Variants of a minibinder against the flavodoxin-like domain of yeast NADPH–cytochrome P450 reductase

Target, the flavodoxin-like domain of the Saccharomyces cerevisiae enzyme: YLVLYASQTGTAEDYAKKFSKELVAKFNLNVMCADVENYDFESLNDVPVIVSIFISTYGEGDFPDGAVNFEDFICNAEAGALSNLRYNMFGLGNSTYEFFNGAAKKAEKHLSAAGAIRLGKLGEADDGAGTTDEDYMAWKDSIL

Starting binder, 88 residues: SEVRRIVGEAKEAFEANLRAPFDFLGDEEGAVRFGLMLFRRNAARFLRDAGVPPTPENEAELDRALEEHRAEVEAALRRAIARSRARQ

Predicted starting complex, target first:
């Protein structure tokens, strides 16, 4: 199982690591957890495992600064380039801003255009409502 | 051979990437098996990118090259796993 995170202030990282520990505890899996900045995403279509992606939104719906290369990769991927990828995604956002979970929604659009298949529903945490933990628990229960 | 050279390039790239702060969760032997599987998939990708067809002969050379590098790649994986555990 592969868990990737794109975090500006560490919140997405914290949830990714929490989720990774829960996968080990519940399913006794081997889990690799990494920042998208450090992961070799050119190999992403060749991983024979499910990928969970935790991504925060900043600015005007922007990806975290450390995820700009990941954004460029998925944005420029040809149709079908990620056709073997099976993933789920949890976005961390704030509904008081105009572009609620904009990074996660952009990533979803690009991954789908590249042929990737999302397992379950896109998770959308809302710090503006103060429900991030509840949103995480609901999303986790829906995909596990 | 070309296959051996390309797999050597894939090994160097894979080991360089292992210096990143990856977290490995689960038992060490399972993490090593997972890492070796990723190395195989990366080496196969390097061959595809170079235009090397997956003929039975080239697949046999790939298997030999992977086995020649196995001990060194496994050692690199165990070092990366140790670094991950030390960060905990």
């Amino acid at each position: 199982y592969l868990v990737l995170y794109a975090s500006q202030t560490g919140t997405a990282e914290d949830y990714a690591k929490k989720f990774s520990k829960e996968l080990v505890a519940k399913f006794n899996l081997n889990v690799m957890c990494a920042d998208v900045e450090n992961y070799d995403f050119e190999s992403l279509n060749d991983v024979p495992v499910i990928v969970s992606i935790f991504i925060s939104t900043y600015g005007e719906g922007d990806f975290p600064d450390g995820a700009v290369n990941f954004e460029d990769f998925i944005c420029n991927a040809e149709a079908g380039a990620l056709s073997n990828l099976r993933y789920n995604m949890f976005g961390l956002g704030n509904s008081t801003y105009e572009f609620f979970n904009g990074a996660a929604k952009k990533a979803e659009k690009h991954l789908s255009a590249a042929g990737a298949i999302r397992l379950g529903k896109l998770g959308e945490a809302d710090d503006g409502a103060g429900t991030t933990d509840e949103d995480y628990m609901a999303w986790k229960d829906s995909i596990l | 051979s070309e296959v051996r050279r390309i797999v050597g390039e894939a090994k160097e790239a894979f080991e360089a990437n292992l210096r990143a702060p990856f977290d490995f969760l689960g038992d060490e032997e399972g993490a090593v098996r997972f890492g070796l599987m990723l190395f195989r998939r990366n080496a196969a990708r390097f061959l595809r990118d170079a235009g090397v067809p997956p003929t039975p002969e080239n697949e046999a050379e790939l298997d030999r090259a992977l086995e020649e590098h196995r001990a060194e790649v496994e050692a690199a994986l165990r070092r990366a796993i140790a670094r991950s555990r030390a960060r905990q």

The site comprises the target strand from Asn30 to Ala34, a neighbouring helix bearing Lys17, and an acidic loop running from Asn38 to Val49. Binder residues 23 to 25 pair with that strand through backbone hydrogen bonds, while binder helix 2 lies along the loop. All structures, contacts and effects on binding are computed predictions, not measurements.

Each variant is compared with the parent, the best design up to that point. Target residues are marked as such below; all others belong to the binder.

(1) Isoleucine in place of Leu38 is predicted to diminish binding. In helix 2, leucine only grazes target Met32 and Val47. Isoleucine rests against the valine, but hydrogen bonds from Asn17 to target Asn38 and from Arg45 to target Ser43 disappear. Branching close to the backbone may shift how the helix sits.

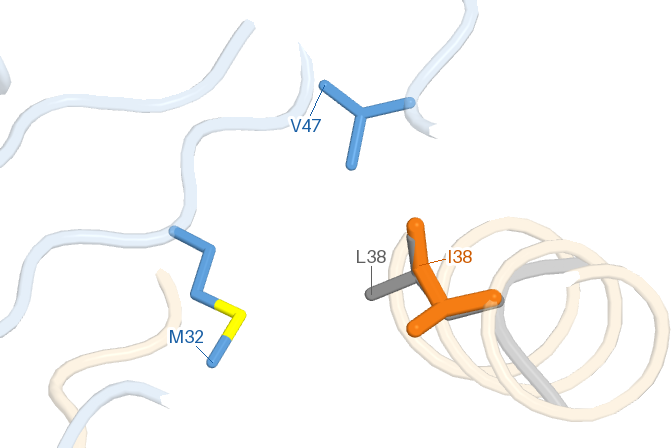
Isoleucine (new side chain, orange) in place of Leu38 (old side chain, gray), with target Met32 and Val47 (blue). Only one of the repeated predictions is pictured each time, with dashes for its possible hydrogen bonds; some don't hold up in repeat predictions, and the text doesn't count them.

(2) A variant with leucine in place of Asn17, leucine in place of Met37 and glutamate in place of Asn42 ranks far lower. The parent residues meet target Asn38, Pro48 and Ser43, respectively, whereas the variant cannot be placed reliably. Repulsion between the glutamate and target Asp40 is plausible, although no mutation is isolated.

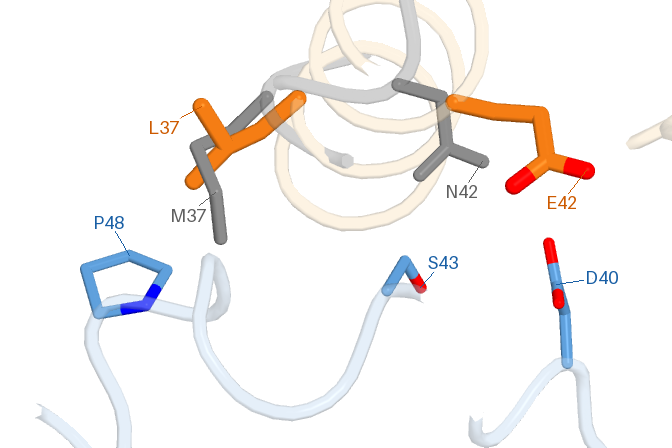
Glutamate in place of Asn42 and leucine in place of Met37, with target Asp40, Ser43 and Pro48.

(3) With glutamine in place of Asp23, alanine in place of Leu25 and tryptophan in place of Leu38, predicted binding is greatly reduced. No dependable bound arrangement emerges. Possible causes include removing the charge that pairs with target Lys17, shortening the side chain that covers target Ser20 and Lys21, and adding bulk near target Met32.

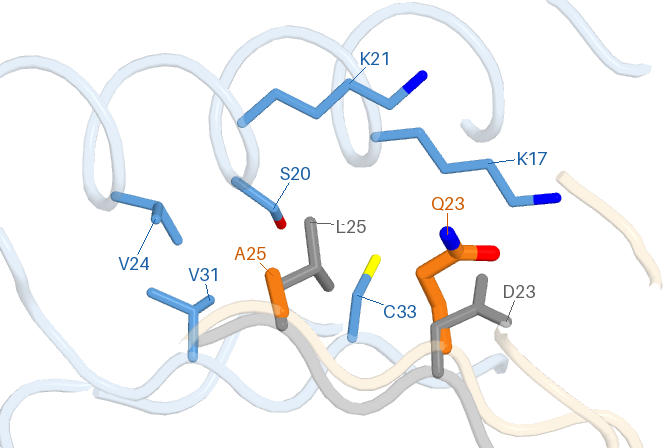
Alanine in place of Leu25 and glutamine in place of Asp23, with target Lys17, Ser20, Lys21 and Cys33.

(4) Valine in place of Gly26, serine in place of Leu38 and isoleucine in place of Arg45 are predicted to diminish binding sharply. The binder's position becomes uncertain. Isoleucine cannot reproduce the arginine's salt bridge to target Asp40 or its hydrogen bond to target Ser43, which may explain part of the loss.

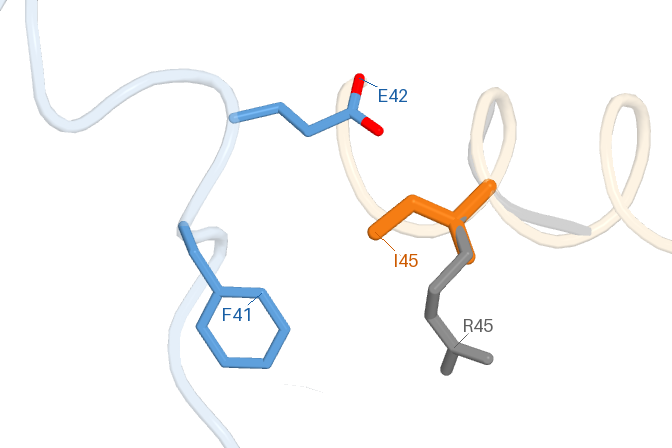
Isoleucine in place of Arg45, with the parent overlaid on the variant's pose beside target Phe41 and Glu42.

(5) Tyrosine in place of Asn17, with phenylalanine in place of Met37, ranks lower. The tyrosine trades a hydrogen bond to the backbone of target Asn38 for one to that of target Asp40, and the phenylalanine reaches target Asp46 as well as Pro48. However, Asn42 and Arg45 lose their hydrogen bonds to target Ser43, suggesting that the rings are accommodated at their neighbours' expense.

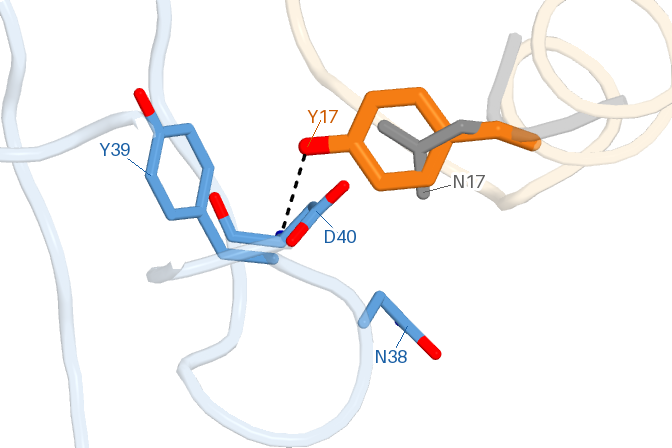
Tyrosine in place of Asn17, with target Asn38, Tyr39 and Asp40.

(6) Given histidine in place of Leu25, histidine in place of Gly26 and serine in place of Gly30, the binder ranks far lower. Its modelled placement is too doubtful to assign contacts. Both glycines lie near target Asn30 in the parent, so added side chains may crowd this region; losing the nonpolar leucine could also contribute.

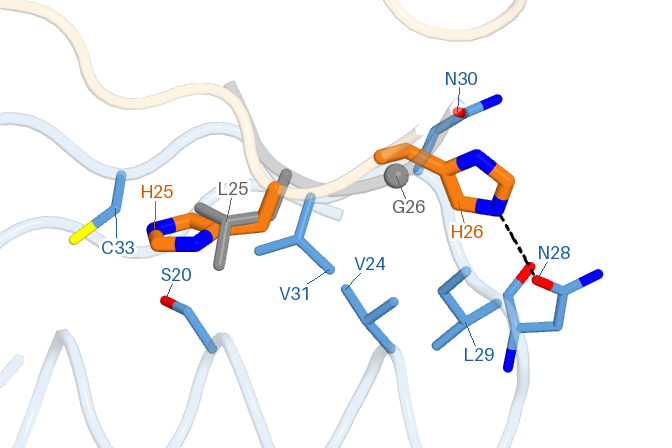
Histidines in place of Leu25 and Gly26, with target Ser20, Val24, Leu29 and Asn30.

(7) With tyrosine in place of Ala20, methionine in place of Asp23 and phenylalanine in place of Leu25, predicted binding is reduced. Strand pairing persists, Tyr20 still meets target Asn38, and Met23 and Phe25 both lie against target Lys17 and Cys33. The broader contact apparently fails to offset losing the salt bridge to that lysine and the hydrogen bond from Asn17.

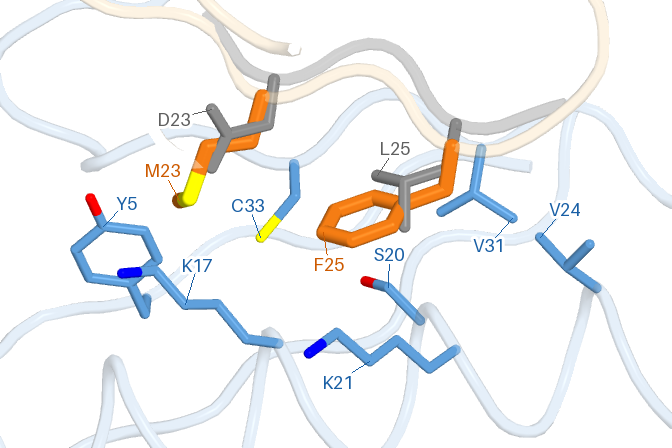
Phenylalanine in place of Leu25 and methionine in place of Asp23, with target Tyr5, Lys17, Lys21 and Cys33.

(8) Aspartate in place of Ala31 is predicted to boost binding. Alanine, early in helix 2, scarcely reaches target Asn30, whereas aspartate hydrogen-bonds to it, and nearby Phe34 gains contact with target Tyr1. A short carboxylate seems well suited to this polar partner. This variant becomes the parent.

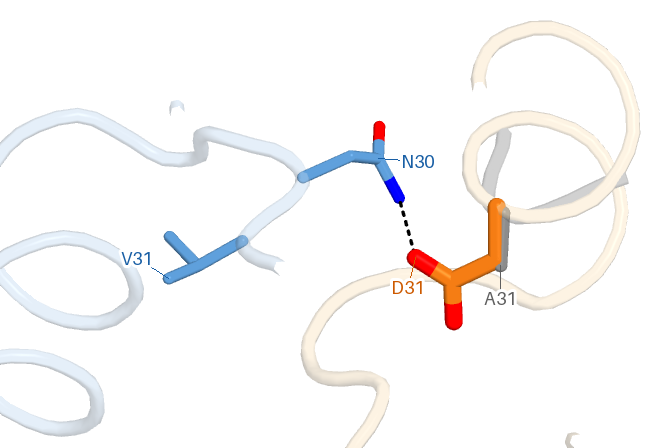
Aspartate in place of Ala31, with target Asn30 and Val31.

(9) Tyrosine in place of Asn17, methionine in place of Leu25 and lysine in place of Arg41 leave predicted binding essentially unchanged. Tyrosine again meets target Tyr39 and Asp40, methionine keeps the leucine's contacts while adding target Lys17, and position 41 moves from target Pro48 to Asp46. The methionine and lysine preserve nonpolar character and charge, respectively, which may explain the tolerance. The parent is retained.

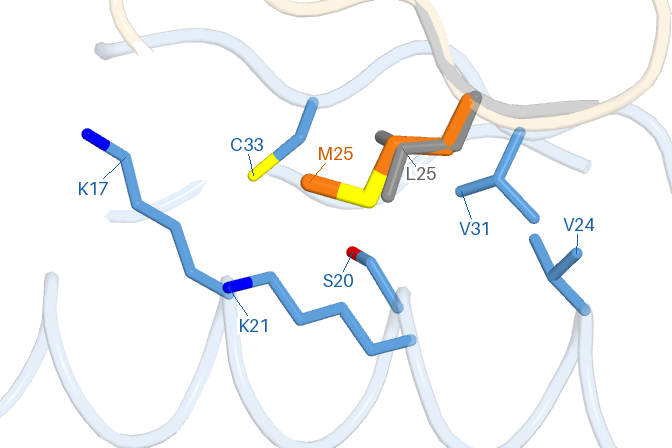
Methionine in place of Leu25, with target Lys17, Ser20, Lys21 and Val31.

(10) Glutamate in place of Phe24, histidine in place of Gly26 and proline in place of Asn42 together rank far lower. No trustworthy complex is obtained. A charge replaces the ring that covered target Met32, and proline may distort helix 2 where asparagine bonded to target Ser43. The histidine's share cannot be separated from these effects.

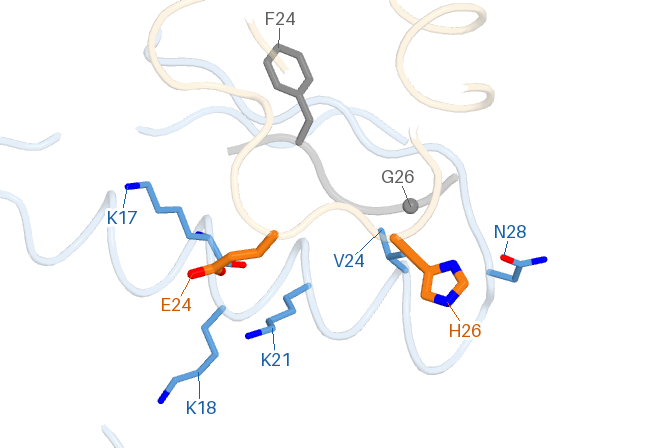
Glutamate in place of Phe24 and histidine in place of Gly26, with the parent overlaid on the variant's pose beside target Lys17, Lys21 and Val24.

(11) With glutamate in place of Asn17 and isoleucine in place of Arg41, the variant ranks about level with the parent, which is kept. Glutamate gives up the hydrogen bond to target Asn38 and approaches the like charge of target Asp40. Isoleucine meets target Asp46 instead of Pro48. New contacts of Leu25 with target Val24 and Leu38 with target Met32 may compensate.

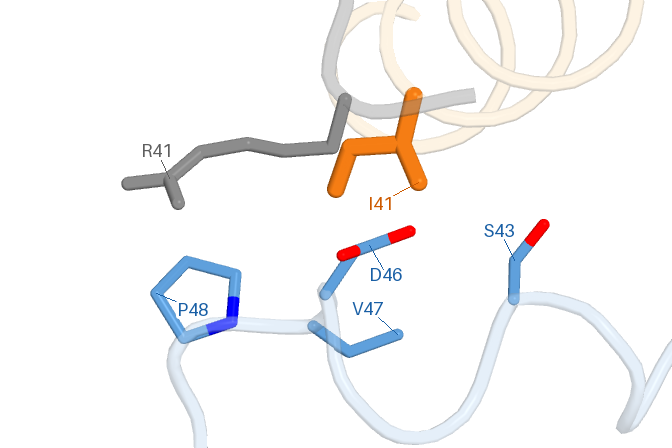
Isoleucine in place of Arg41, with target Ser43, Asp46, Val47 and Pro48.

(12) Valine in place of Leu25 and asparagine in place of Arg45 are predicted to diminish binding greatly. Valine maintains strand pairing but touches target Val24 instead of Ser20 and Lys21. Asparagine hydrogen-bonds to the acidic loop but cannot form the salt bridge with target Asp40. Shorter reach, lost charge or both may be responsible.

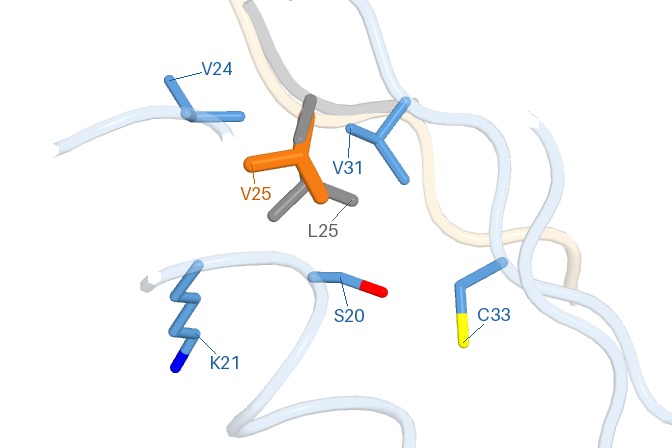
Valine in place of Leu25, with target Ser20, Lys21, Val24 and Val31.

(13) Asparagine in place of Asp23 ranks lower. The backbone hydrogen bond with target Cys33 survives, but the salt bridge with target Lys17 does not. Because the side chains are nearly the same size, this single mutation suggests that a negative charge near the lysine is useful.

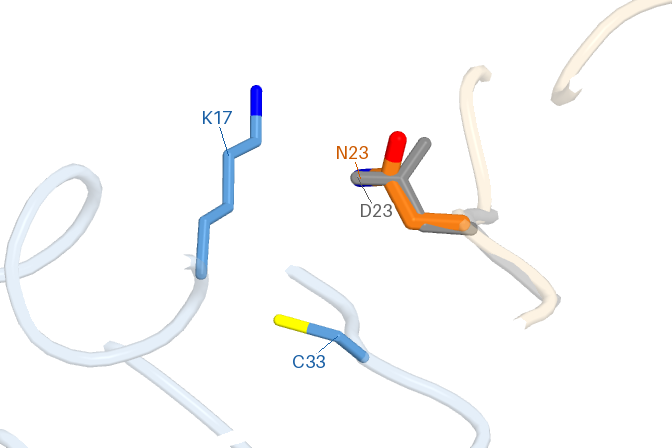
Asparagine in place of Asp23, with target Lys17 and Cys33.

(14) With glutamate in place of Pro21 and isoleucines in place of Phe22 and Phe24, predicted binding is slightly improved. Position 21 remains peripheral, and Ile24 preserves contact with target Met32. Where Phe22 spanned target Met32, Ala34, Asn38 and Tyr39, Ile22 keeps only the alanine. Phe34 settles against target Asn30 and Leu38 against target Met32, but hydrogen bonds to target Ser43 are lost, so the contacts do not clearly explain the small gain. All three mutations pass into the new parent.

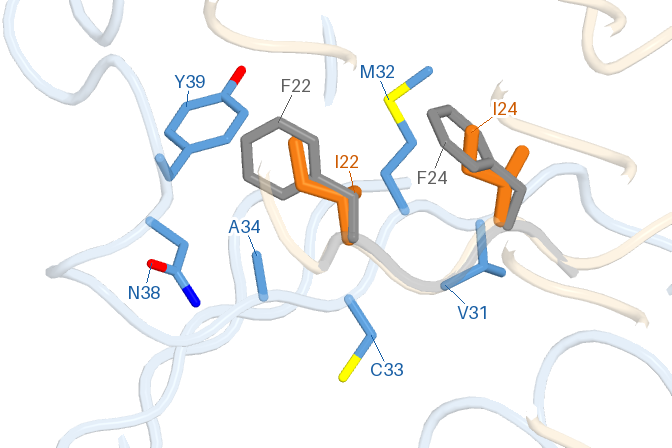
Isoleucines in place of Phe22 and Phe24, with target Met32, Ala34, Asn38 and Tyr39.

(15) A variant carrying tryptophan in place of Leu38 and histidine in place of Arg48 ranks far lower. Tryptophan stays on target Met32 but exchanges target Val47 for Tyr39. Histidine makes no lasting contact where arginine formed a salt bridge with target Asp46. Either the bulky ring or the missing charge pair could account for the drop.

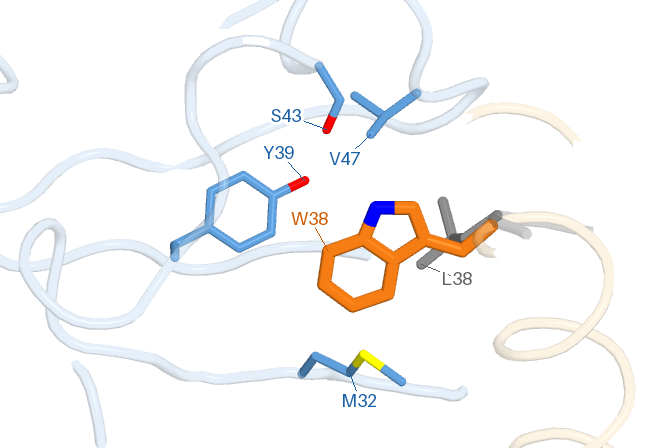
Tryptophan in place of Leu38, with target Met32, Tyr39, Ser43 and Val47.

(16) Aspartate in place of Glu21 and phenylalanine in place of Ile22 are predicted to diminish binding. The restored ring regains target Asn38 and Tyr39, while Asp21 only brushes target Cys33. Meanwhile Asp23 loses its salt bridge to target Lys17 and Asn17 its hydrogen bond to target Asn38, which may outweigh the added aromatic contact.

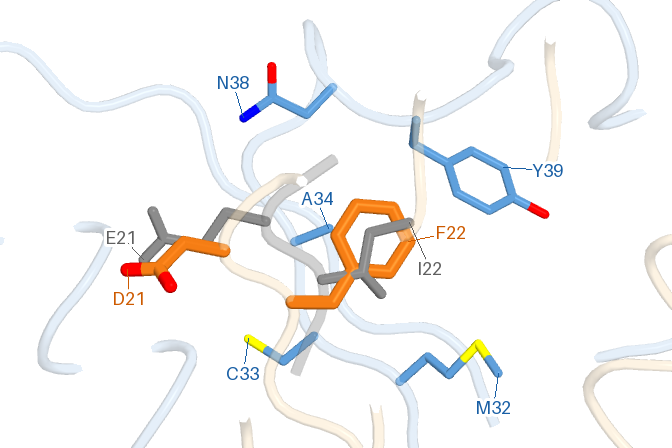
Phenylalanine in place of Ile22 and aspartate in place of Glu21, with target Cys33, Ala34, Asn38 and Tyr39.

(17) With threonine in place of Asp31, predicted binding is greatly reduced. Threonine also hydrogen-bonds to target Asn30, so that bond alone does not explain the preference for aspartate. Ile24 loses target Met32, and Phe34 loses target Tyr1 and Asn30, suggesting that the aspartate's charge or shape helps seat the surrounding residues.

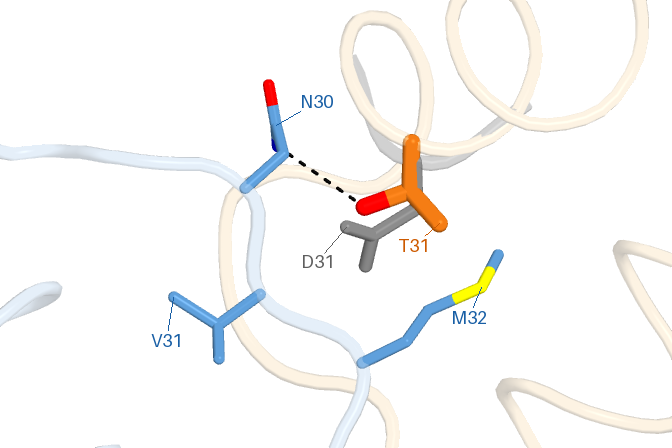
Threonine in place of Asp31, with target Asn30, Val31 and Met32.

(18) Methionine in place of Asn17 and arginine in place of Asn42 are predicted to boost binding. Methionine gives up the hydrogen bond to target Asn38 and lies against target Tyr39 and Asp40. Arginine forms a salt bridge with target Asp40, which Asn42 hardly reached. Elsewhere, Glu21 takes over from Asp23 as the partner of target Lys17. A better charge match to the loop is a plausible cause, but neither mutation is tested alone. Both are carried forward.

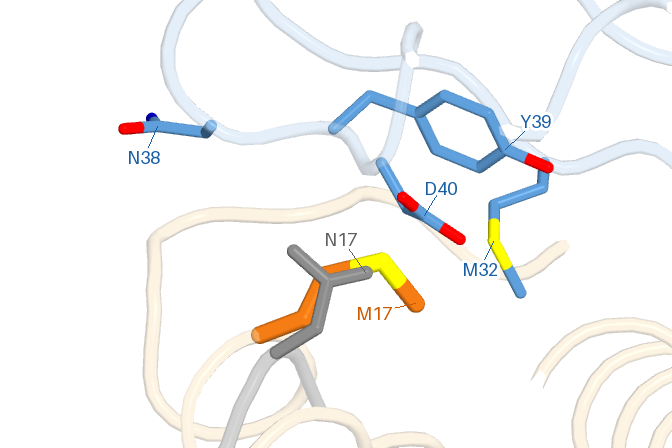
Methionine in place of Asn17, with target Met32, Asn38, Tyr39 and Asp40.

Variant 18 is the best design overall, ranking far higher than the start, and its interface is predicted with confidence. It differs from the start by Met17, Glu21, Ile22, Ile24, Asp31 and Arg42.

Final binder: SEVRRIVGEAKEAFEAMLRAEIDILGDEEGDVRFGLMLFRRRAARFLRDAGVPPTPENEAELDRALEEHRAEVEAALRRAIARSRARQ

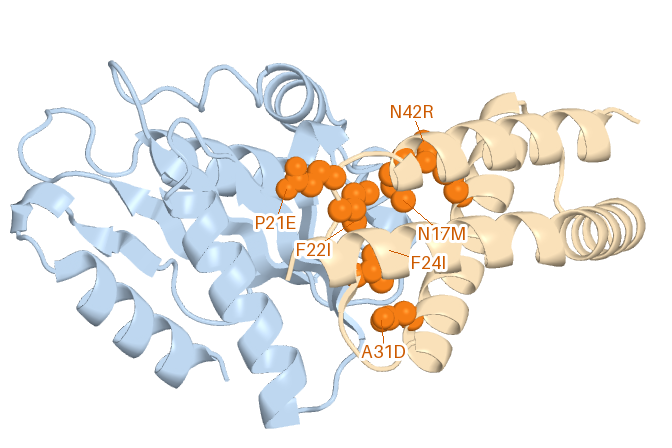
The final complex, with the target pale blue, the binder pale orange and side chains that differ from the start as orange spheres.

The predictions favor a binder whose backbone pairs with target Val31 and Cys33, flanked by nonpolar side chains. Ile22, Ile24 and Leu38 gather around target Met32, while Phe34 and Met37 cover target Val49 and Pro48, respectively. Position 25 appears to need enough reach to meet the target helix, which leucine or methionine supplies. At position 38, every variant that replaces leucine ranks lower, although only isoleucine is tested alone.

Around this centre, the predictions favor aspartate over alanine or threonine at position 31, facing target Asn30, and an acidic residue at position 21 or 23 to pair with target Lys17. Arginines at positions 42, 45 and 48 complement the loop bearing target Asp40, Glu42 and Asp46. Positions 17 and 41 appear more tolerant. On the weaker evidence of combined mutations, the changes to avoid are a charge at position 24, a short side chain at 25, bulk in place of Gly26, tryptophan at 38, glutamate or proline at 42, and loss of the positive charge at 45 or 48.